Substitutions in an antibody Fv against a bacterial toxin

The target was a bacterial toxin, or possibly one domain of it, with this sequence: MKHYLLSPEAKTDITNIRQYTTQQWGKTQADKYILRLRERMRWLADNPMLGRARDEIKEGYRSFSEGDHVIFYRMAGSAIEVIGIPHQNMDIEQNLSSGNLLLPDIADYEPEDG

Its site was mostly helical, with a short stretch of strand and adjoining loops, and it mixed charged side chains with aromatic ones. The binder was an antibody Fv that began as: VH: QVQLQESGPGLVKPSETLSLTCTVSGGSISDGFYYWGWIRQPPGKGLEWIGSISYSGITDYNPSLKSRVTISVDTSKNQFSLKMNSMTAADTAVYYCARDEYMYDKSTGDYGPGAFAYWGQGTLVTVSS VL: QSALTQPPSVSGAPGQRVAISCTGSSAKSIGNNNVHWYQQLPRTAPKLLIYGASNRLSGVPDRFSGSQSGTSASLVITGLQPEDEADYFCQSKELILNISVFGTGTKVTVL

Co-folded model of the target and the binder:
Amino acid sequence: MKHYLLSPEAKTDITNIRQYTTQQWGKTQADKYILRLRERMRWLADNPMLGRARDEIKEGYRSFSEGDHVIFYRMAGSAIEVIGIPHQNMDIEQNLSSGNLLLPDIADYEPEDG
Amino acid sequence: QVQLQESGPGLVKPSETLSLTCTVSGGSISDGFYYWGWIRQPPGKGLEWIGSISYSGITDYNPSLKSRVTISVDTSKNQFSLKMNSMTAADTAVYYCARDEYMYDKSTGDYGPGAFAYWGQGTLVTVSS
Amino acid sequence: QSALTQPPSVSGAPGQRVAISCTGSSAKSIGNNNVHWYQQLPRTAPKLLIYGASNRLSGVPDRFSGSQSGTSASLVITGLQPEDEADYFCQSKELILNISVFGTGTKVTVL
């Protein structure tokens, strides 16, 4: 089974998403949404070509939308590396090209274990 | 072609539990691309989404029904099921199962939010003493 | 939570144009290109017609078109035909909570 790796920026994105979603809909809904995002990332690791090619942003980048977010990733050997998980309304091209992803005004998320 | 078929009792007494099963053929319920939903329609009225289940068993429910609904999946039988407790006459409806799948958007070259692309034929459930 | 609002009925003569609105109570329940349309012929299951606001499913005649602006979406049928007489439902999904919401339904009558 292939797996995914989270960049430091993607880990921060998950933390911010969890905090924002908790504030809006509570912990139970936030936990379900984060689990849904993680399961989609795992699915993309097994099905990396089903994401849309995003070479216009950077060669080798791909994306797949889940919920209100876009999962950006690239191939990393036999795995994928998740580069960022920006909100669908962000200026993704500018933010990814600078190596920085901006999220809506969200406080800290918990770091991913492992 | 994927096909969905509802099965279960057509008559349920008030206060009892409805139990329905949807059997999937021509496709796998374990495919992570899909969600599996239950939708109902009272006679002469509109559609109401009851809930959905993912390939891994994560459920989402209509908030107005959540307290009495349980959806489950049995991947070995390629089936998913609905249980609804405390049935009343207001729950009389045609019950549909449906497959929710990401939809390819030609204008963006990307998959968008899921739609119910395949439906069972529906089964009428009457709640009567 | 709240159903999407549609007119209860619209009518037109054969060859005419009818439009069906679908309005959410909040922008989140009708997000960007997140409205689907279903046709339900009498005594049959609903059939997906238009997805992502404007994409026709394969086999759907080009007289059916959809659009979205703000918190409202529209299904338009041009060149109305007798077989278009049916109920039409919009549907959207709240994407964080993964909650699906159907519209109240519109009966299209061909005069």
């Amino acid at each position: 089974m292939k797996h995914y790796l989270l960049s430091p920026e993607a880990k921060t994105d998950i933390t911010n998403i969890r905090q924002y979603t908790t504030q809006q809909w509570g912990k139970t809904q936030a936990d379900k949404y984060i689990l849904r995002l993680r399961e989609r990332m795992r699915w993309l690791a097994d099905n990396p070509m089903l994401g849309r090619a995003r070479d216009e942003i950077k060669e080798g980048y791909r994306s797949f939308s889940e919920g209100d977010h876009v999962i950006f990733y690239r191939m990393a050997g036999s795995a994928i590396e998740v580069i960022g998980i920006p909100h669908q309304n962000m200026d993704i091209e500018q933010n990814l090209s600078s190596g920085n992803l901006l999220l809506p005004d969200i406080a800290d998320y918990e770091p991913e274990d492992g | 072609q994927v096909q969905l078929q509802e099965s279960g009792p057509g008559l349920v007494k008030p206060s009892e539990t409805l139990s329905l099963t949807c059997t999937v053929s021509g496709g796998s319920i374990s495919d992570g691309f899909y969600y599996w939903g239950w939708i109902r329609q009272p006679p002469g009225k509109g559609l109401e989404w009851i809930g959905s289940i993912s390939y891994s068993g994560i459920t989402d429910y209509n908030p107005s029904l959540k307290s009495r609904v349980t959806i489950s999946v049995d991947t070995s039988k390629n089936q998913f099921s609905l249980k609804m407790n405390s049935m009343t006459a207001a729950d009389t409806a045609v019950y549909y199962c449906a497959r929710d799948e990401y939809m390819y958007d030609k204008s963006t070259g990307d998959y968008g939010p899921g739609a119910f692309a395949y439906w069972g034929q529906g089964t009428l459930v009457t709640v009567s003493s | 939570q709240s159903a999407l609002t549609q007119p209860p009925s619209v009518s037109g003569a054969p060859g005419q144009r009818v439009a069906i609105s679908c309005t959410g109570s909040s922008a989140k329940s009708i997000g960007n290109n997140n409205v689907h349309w279903y046709q339900q012929l009498p005594r049959t299951a609903p059939k997906l017609l238009i997805y992502g606001a404007s994409n026709r499913l394969s086999g759907v005649p080009d007289r059916f078109s959809g659009s979205q602006s703000g918190t409202s979406a529209s299904l338009v049928i041009t060149g109305l035909q007798p077989e278009d007489e049916a109920d039409y439902f919009c549907q959207s999904k709240e994407l964080i909570l993964n909650i699906s919401v159907f519209g109240t339904g519109t009966k299209v009558t061909v005069l």

Residues are numbered sequentially along each chain, not by an antibody scheme. All structures here were predicted, and every statement about binding was computed from their interfaces rather than measured.

In the starting model, CDR-H2 lay against toxin K32, L35 and E39, and CDR-H1 against toxin R36, R40 and W43. CDR-H3 reached the toxin's R40, R52, F64 and E66. On the light side, CDR-L3 covered toxin W25, Q29, Y33, G67 and D68, and its backbone hydrogen-bonded to toxin R36. Each design was made from the best one so far, called the template, and compared with it.

Heavy G109I, in CDR-H3, left predicted binding about the same. The glycine had only grazed toxin R52, and isoleucine did no more despite its added bulk. The starting Fv remained the template.

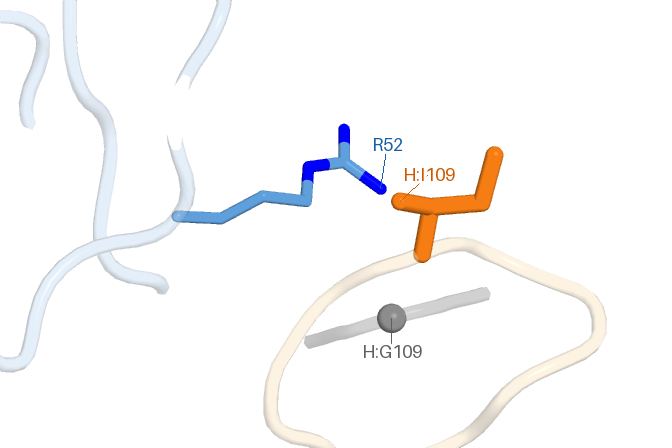
Heavy G109I is shown beside toxin R52, with the old side chain gray, the new one orange and the toxin's residues blue. In every panel, a dashed line is a polar contact in that particular model; the text follows the consensus of the predictions, so the two can differ.

With light N32D, in CDR-L1, predicted affinity held level, and the substitution was not kept. The asparagine had brushed toxin N89, while the aspartate found no consistent partner. So marginal a contact was apparently worth little.

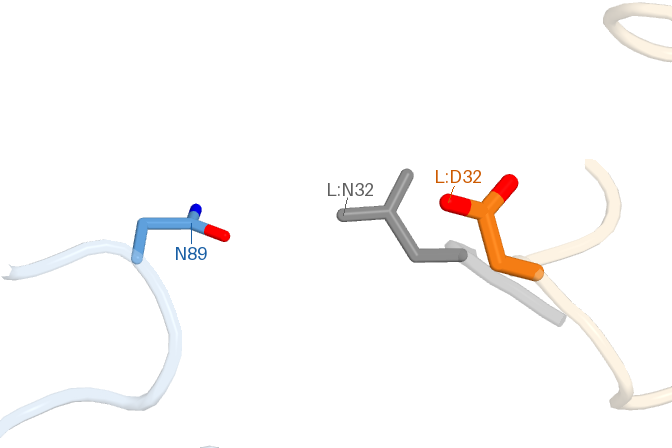
Light N32D is shown with toxin N89.

Light K28N, in the same loop, was about as likely to bind as the template, by the model, and was also set aside. Neither residue made lasting contact with the toxin. Elsewhere, light E94 no longer sat close to the similarly charged toxin D68, but this brought no evident benefit.

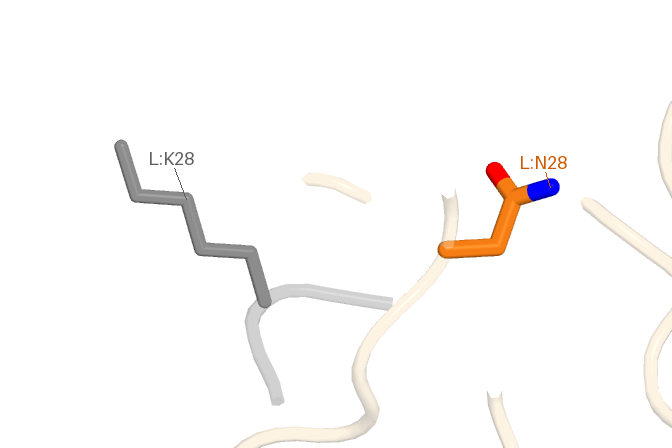
Light K28N is shown with the old binder laid onto the new pose and no toxin residue near enough to draw.

Heavy G32S, in CDR-H1, was computed to be neutral, so the template stood. This position hydrogen-bonded to toxin R40 through its backbone, and serine preserved the bond. There seemed to be room for a small side chain, though it added no interaction.

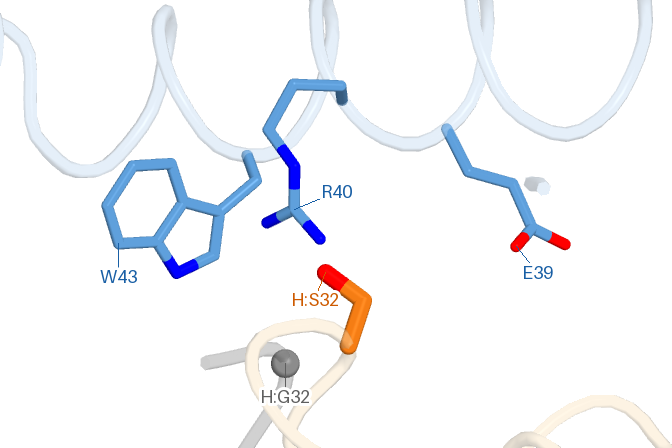
Heavy G32S is shown among toxin E39, R40 and W43.

Light I96V, in CDR-L3, made predicted binding stronger, and this design became the template. Like the isoleucine, valine nestled against toxin W25, Y33 and D68 and made a backbone hydrogen bond to toxin R36, so the contacts did not explain the gain. Valine keeps the beta branch with one carbon fewer, and may simply have fitted more easily against the aromatic rings.

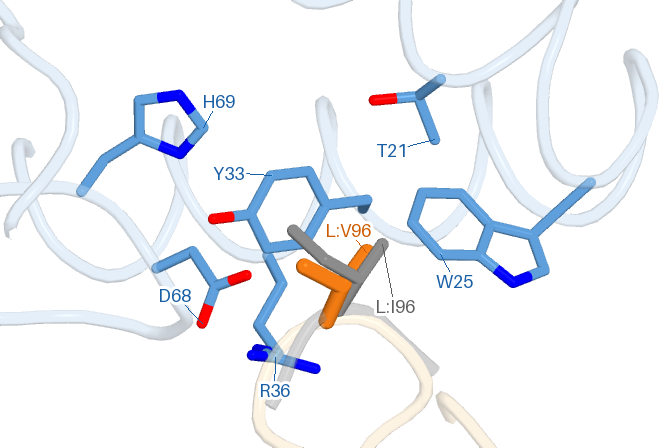
Light I96V is shown with toxin T21, W25, Y33, R36, D68 and H69.

Next door, light L95V weakened predicted binding and was dropped. Valine retained the leucine's backbone hydrogen bond to toxin R36 and its contact with toxin G67. The close approach of light E94 to toxin D68 disappeared, which would hardly be expected to hurt. The cause was not apparent from the contacts, though branching so near the main chain might have strained the loop.

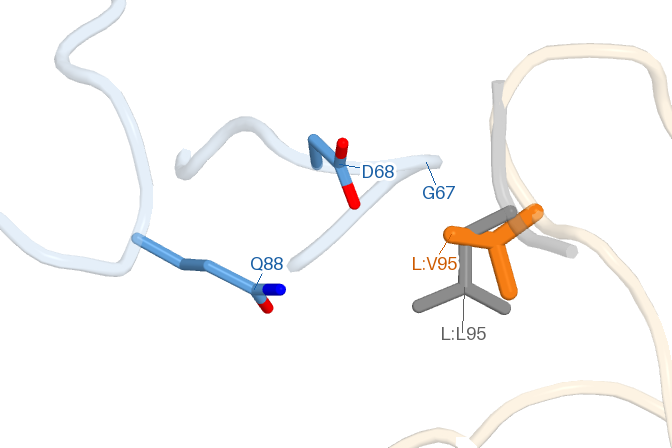
Light L95V is shown beside toxin G67, D68 and Q88.

Heavy D60K, in CDR-H2, was far less likely to bind, by the model, and was discarded. The aspartate had formed a salt bridge with toxin K32, whereas the lysine variant could not be placed reliably on the toxin at all. Its contacts were therefore unknown, but the likely explanation was that reversing the charge turned an attraction into a repulsion.

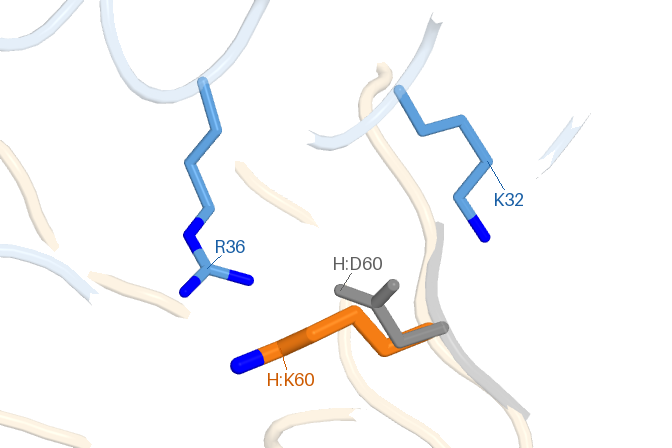
Heavy D60K is shown laid onto the earlier design's pose, with toxin K32 and R36.

Heavy Y102M, in CDR-H3, made little difference to predicted affinity and was not adopted. The tyrosine had hydrogen-bonded to toxin R40 and E66 while resting against R40 and F64. Methionine kept the packing and gave up the hydrogen bonds. Those bonds probably contributed little on balance, as can happen when polar groups are about equally well satisfied by water.

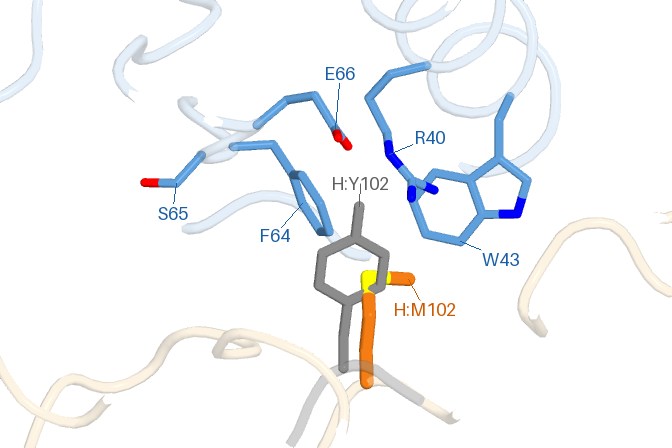
Heavy Y102M is shown with toxin R40, W43, F64, S65 and E66.

For light L95N, predicted binding was essentially unchanged, and the template kept its leucine. Asparagine maintained the backbone bond to toxin R36 and the contact with G67, and added a hydrogen bond to toxin D68. The position did not appear to need a hydrophobic side chain, nor to profit from the extra bond.

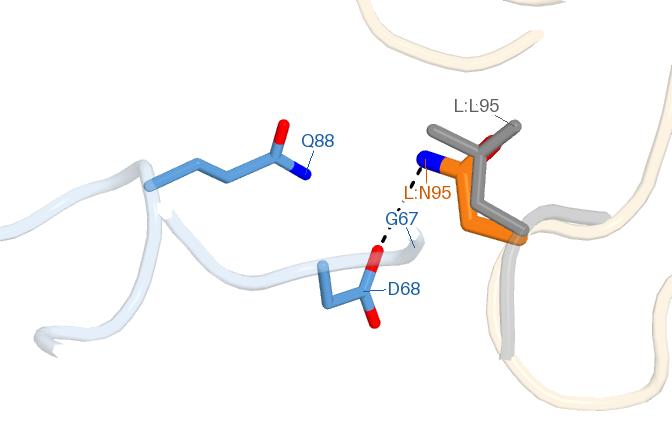
Light L95N is shown near toxin G67, D68 and Q88.

Heavy F33Y, in CDR-H1, sent predicted affinity sharply down and was rejected. The ring still lay against toxin W43, but its surroundings changed. Heavy G32 lost its backbone bond to toxin R40, and heavy Y102 lost both its hydrogen bond and its packing with that arginine, while heavy Y35 gained packing against toxin R36. Accommodating the added hydroxyl may have disturbed the whole arrangement around R40.

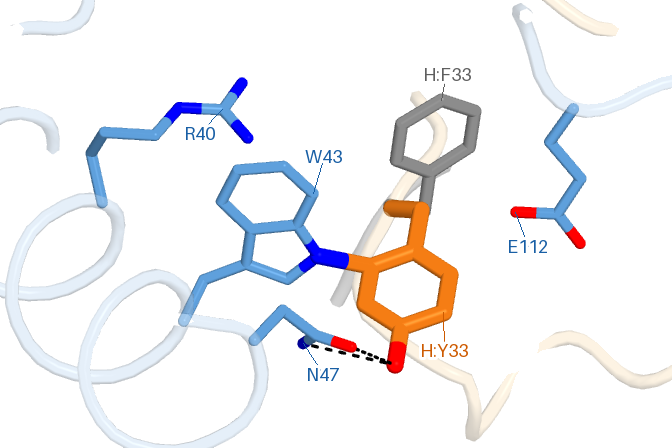
Heavy F33Y is shown with toxin R40, W43, N47 and E112.

Heavy Y35F, also in CDR-H1, was computed to be favorable and joined light I96V in the template. Although the tyrosine had leaned on toxin R36 in the starting model, in the template it only skimmed toxin R36, R40 and E66. Phenylalanine skimmed R40 alone, so no new contact accounted for the gain. Perhaps the hydroxyl had been partly shielded from water without a good partner, and removing it relieved that cost.

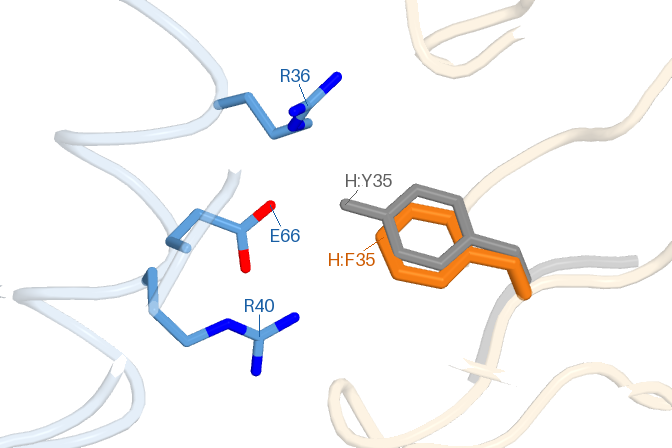
Heavy Y35F is shown beside toxin R36, R40 and E66.

Light L95G neither raised nor lowered predicted affinity appreciably, and was not carried forward. Glycine lost the packing against toxin G67 but kept the backbone hydrogen bond to toxin R36. With leucine, asparagine and glycine all tolerated, the main chain seemed to do the work here. That also fitted the idea that valine's beta branch, which restricts backbone conformation, had been its liability.

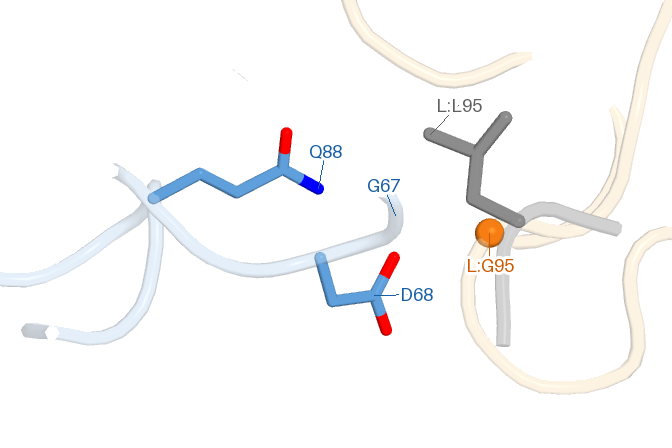
Light L95G is shown with toxin G67, D68 and Q88.

With heavy F35I, predicted binding was much weaker, and phenylalanine stayed. Only a glancing contact with toxin R40 was lost, too little to explain so large a fall. Since both tyrosine and phenylalanine fared better in the predictions, an aromatic ring here may have supported the antibody's own loops in a way that isoleucine could not.

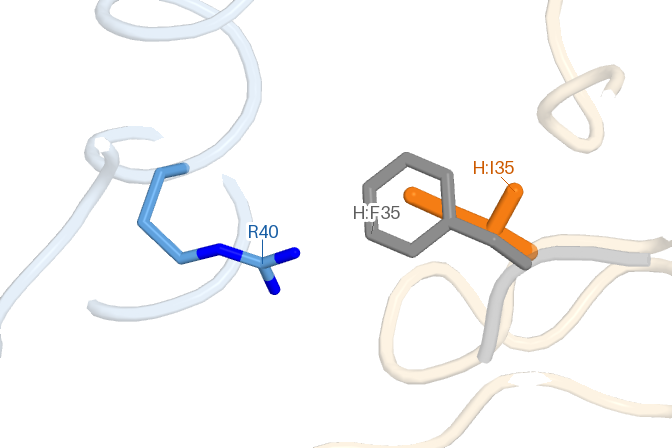
Heavy F35I is shown near toxin R40.

Light L97F, in CDR-L3, was computed to be strongly unfavorable and was not kept. Phenylalanine met toxin W25 and Q29, as leucine had. However, light V96 lost its packing with toxin Y33 and gained a backbone bond to Q29, light E94 was no longer close to toxin D68, and heavy I58 came off toxin E39. Changes across both chains suggested that the larger ring had shifted how the Fv sat.

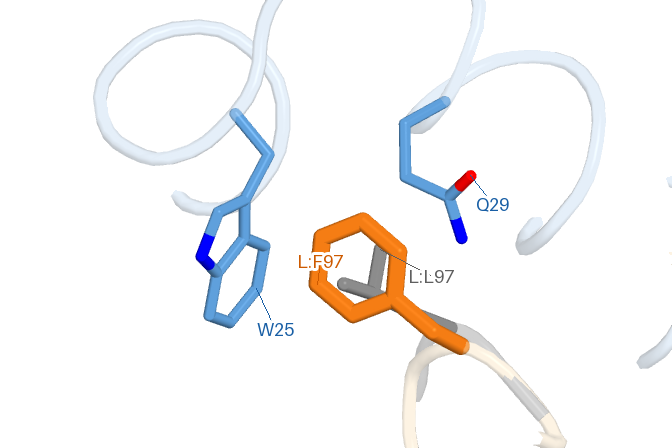
Light L97F is shown against toxin W25 and Q29.

Heavy I58F, in CDR-H2, caused a large fall in predicted affinity, leaving the template as it was. Isoleucine had rested on toxin L35 and E39, a helical turn apart. Phenylalanine lay instead on toxin L35 and K32. The ring may have fitted this helix face poorly or crowded the lysine that paired with heavy D60, although that salt bridge was not lost.

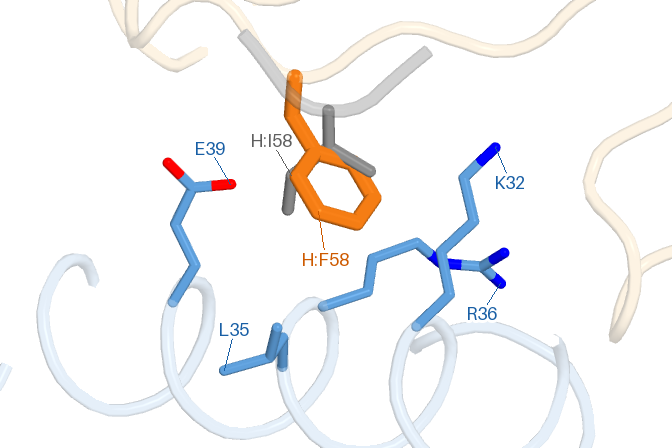
Heavy I58F is shown with toxin K32, L35, R36 and E39.

Heavy Y102K raised predicted affinity, and this design became the template. Lysine stayed against toxin F64, gave up the tyrosine's interactions with toxin R40 and E66, and hydrogen-bonded to the backbone of toxin S65. Heavy I58 also lost its packing with toxin E39, so that contact seemed dispensable. Methionine had offered a flexible chain here without a predicted gain, which pointed to the lysine's amino group, and its reach to the strand backbone, as the likely advantage.

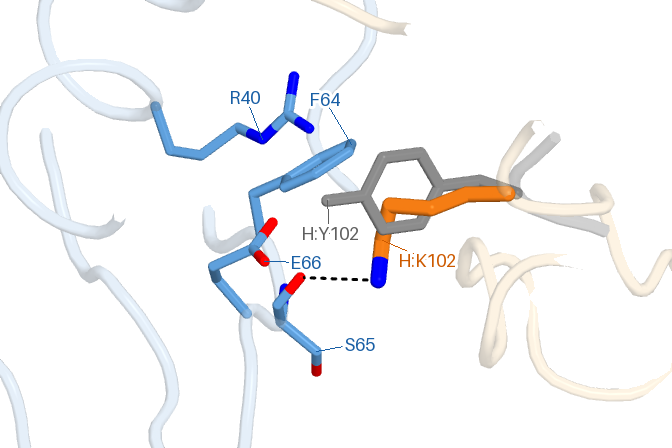
Heavy Y102K is shown among toxin R40, F64, S65 and E66.

The best design overall carried light I96V, heavy Y35F and heavy Y102K. Its predicted binding was far stronger than that of the starting Fv, and its interface was modelled with confidence. In that model, heavy F35 packed against toxin R36 and the backbone of heavy F33 bonded to toxin R40, while toxin R52 formed a salt bridge with heavy D110 and a hydrogen bond with the backbone of heavy T108. Its sequence was: VH: QVQLQESGPGLVKPSETLSLTCTVSGGSISDGFYFWGWIRQPPGKGLEWIGSISYSGITDYNPSLKSRVTISVDTSKNQFSLKMNSMTAADTAVYYCARDEKMYDKSTGDYGPGAFAYWGQGTLVTVSS VL: QSALTQPPSVSGAPGQRVAISCTGSSAKSIGNNNVHWYQQLPRTAPKLLIYGASNRLSGVPDRFSGSQSGTSASLVITGLQPEDEADYFCQSKELVLNISVFGTGTKVTVL

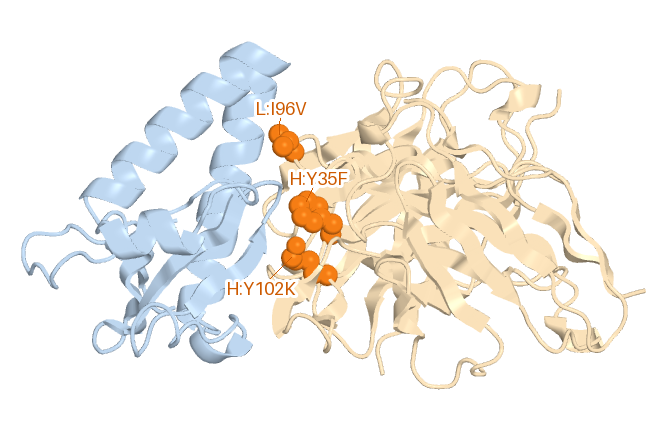
The whole final complex is shown with the toxin pale blue, the Fv pale orange and the side chains that differ from the start as orange spheres.

Taken together, the predictions favored a binder that met this toxin's helical surface with closely sized hydrophobic side chains: phenylalanine at heavy 33 against toxin W43, isoleucine at heavy 58 against toxin L35, valine at light 96 against toxin W25 and Y33, and leucine at light 97 against toxin W25 and Q29. They also favored aspartate at heavy 60 opposite toxin K32, an aromatic ring without a hydroxyl at heavy 35, and lysine at heavy 102 reaching past toxin F64 to the S65 backbone. Backbone hydrogen bonds to toxin K32, R36 and R40 persisted from the start to the best design and looked worth preserving. Light 28 and 32 and heavy 32 and 109 were indifferent to the substitutions tried, and light 95 accepted asparagine or glycine. The things to avoid, by the model, were a positive charge at heavy 60, a hydroxyl on the ring at heavy 33, loss of the ring at heavy 35, valine at light 95, and aromatic bulk at heavy 58 or light 97.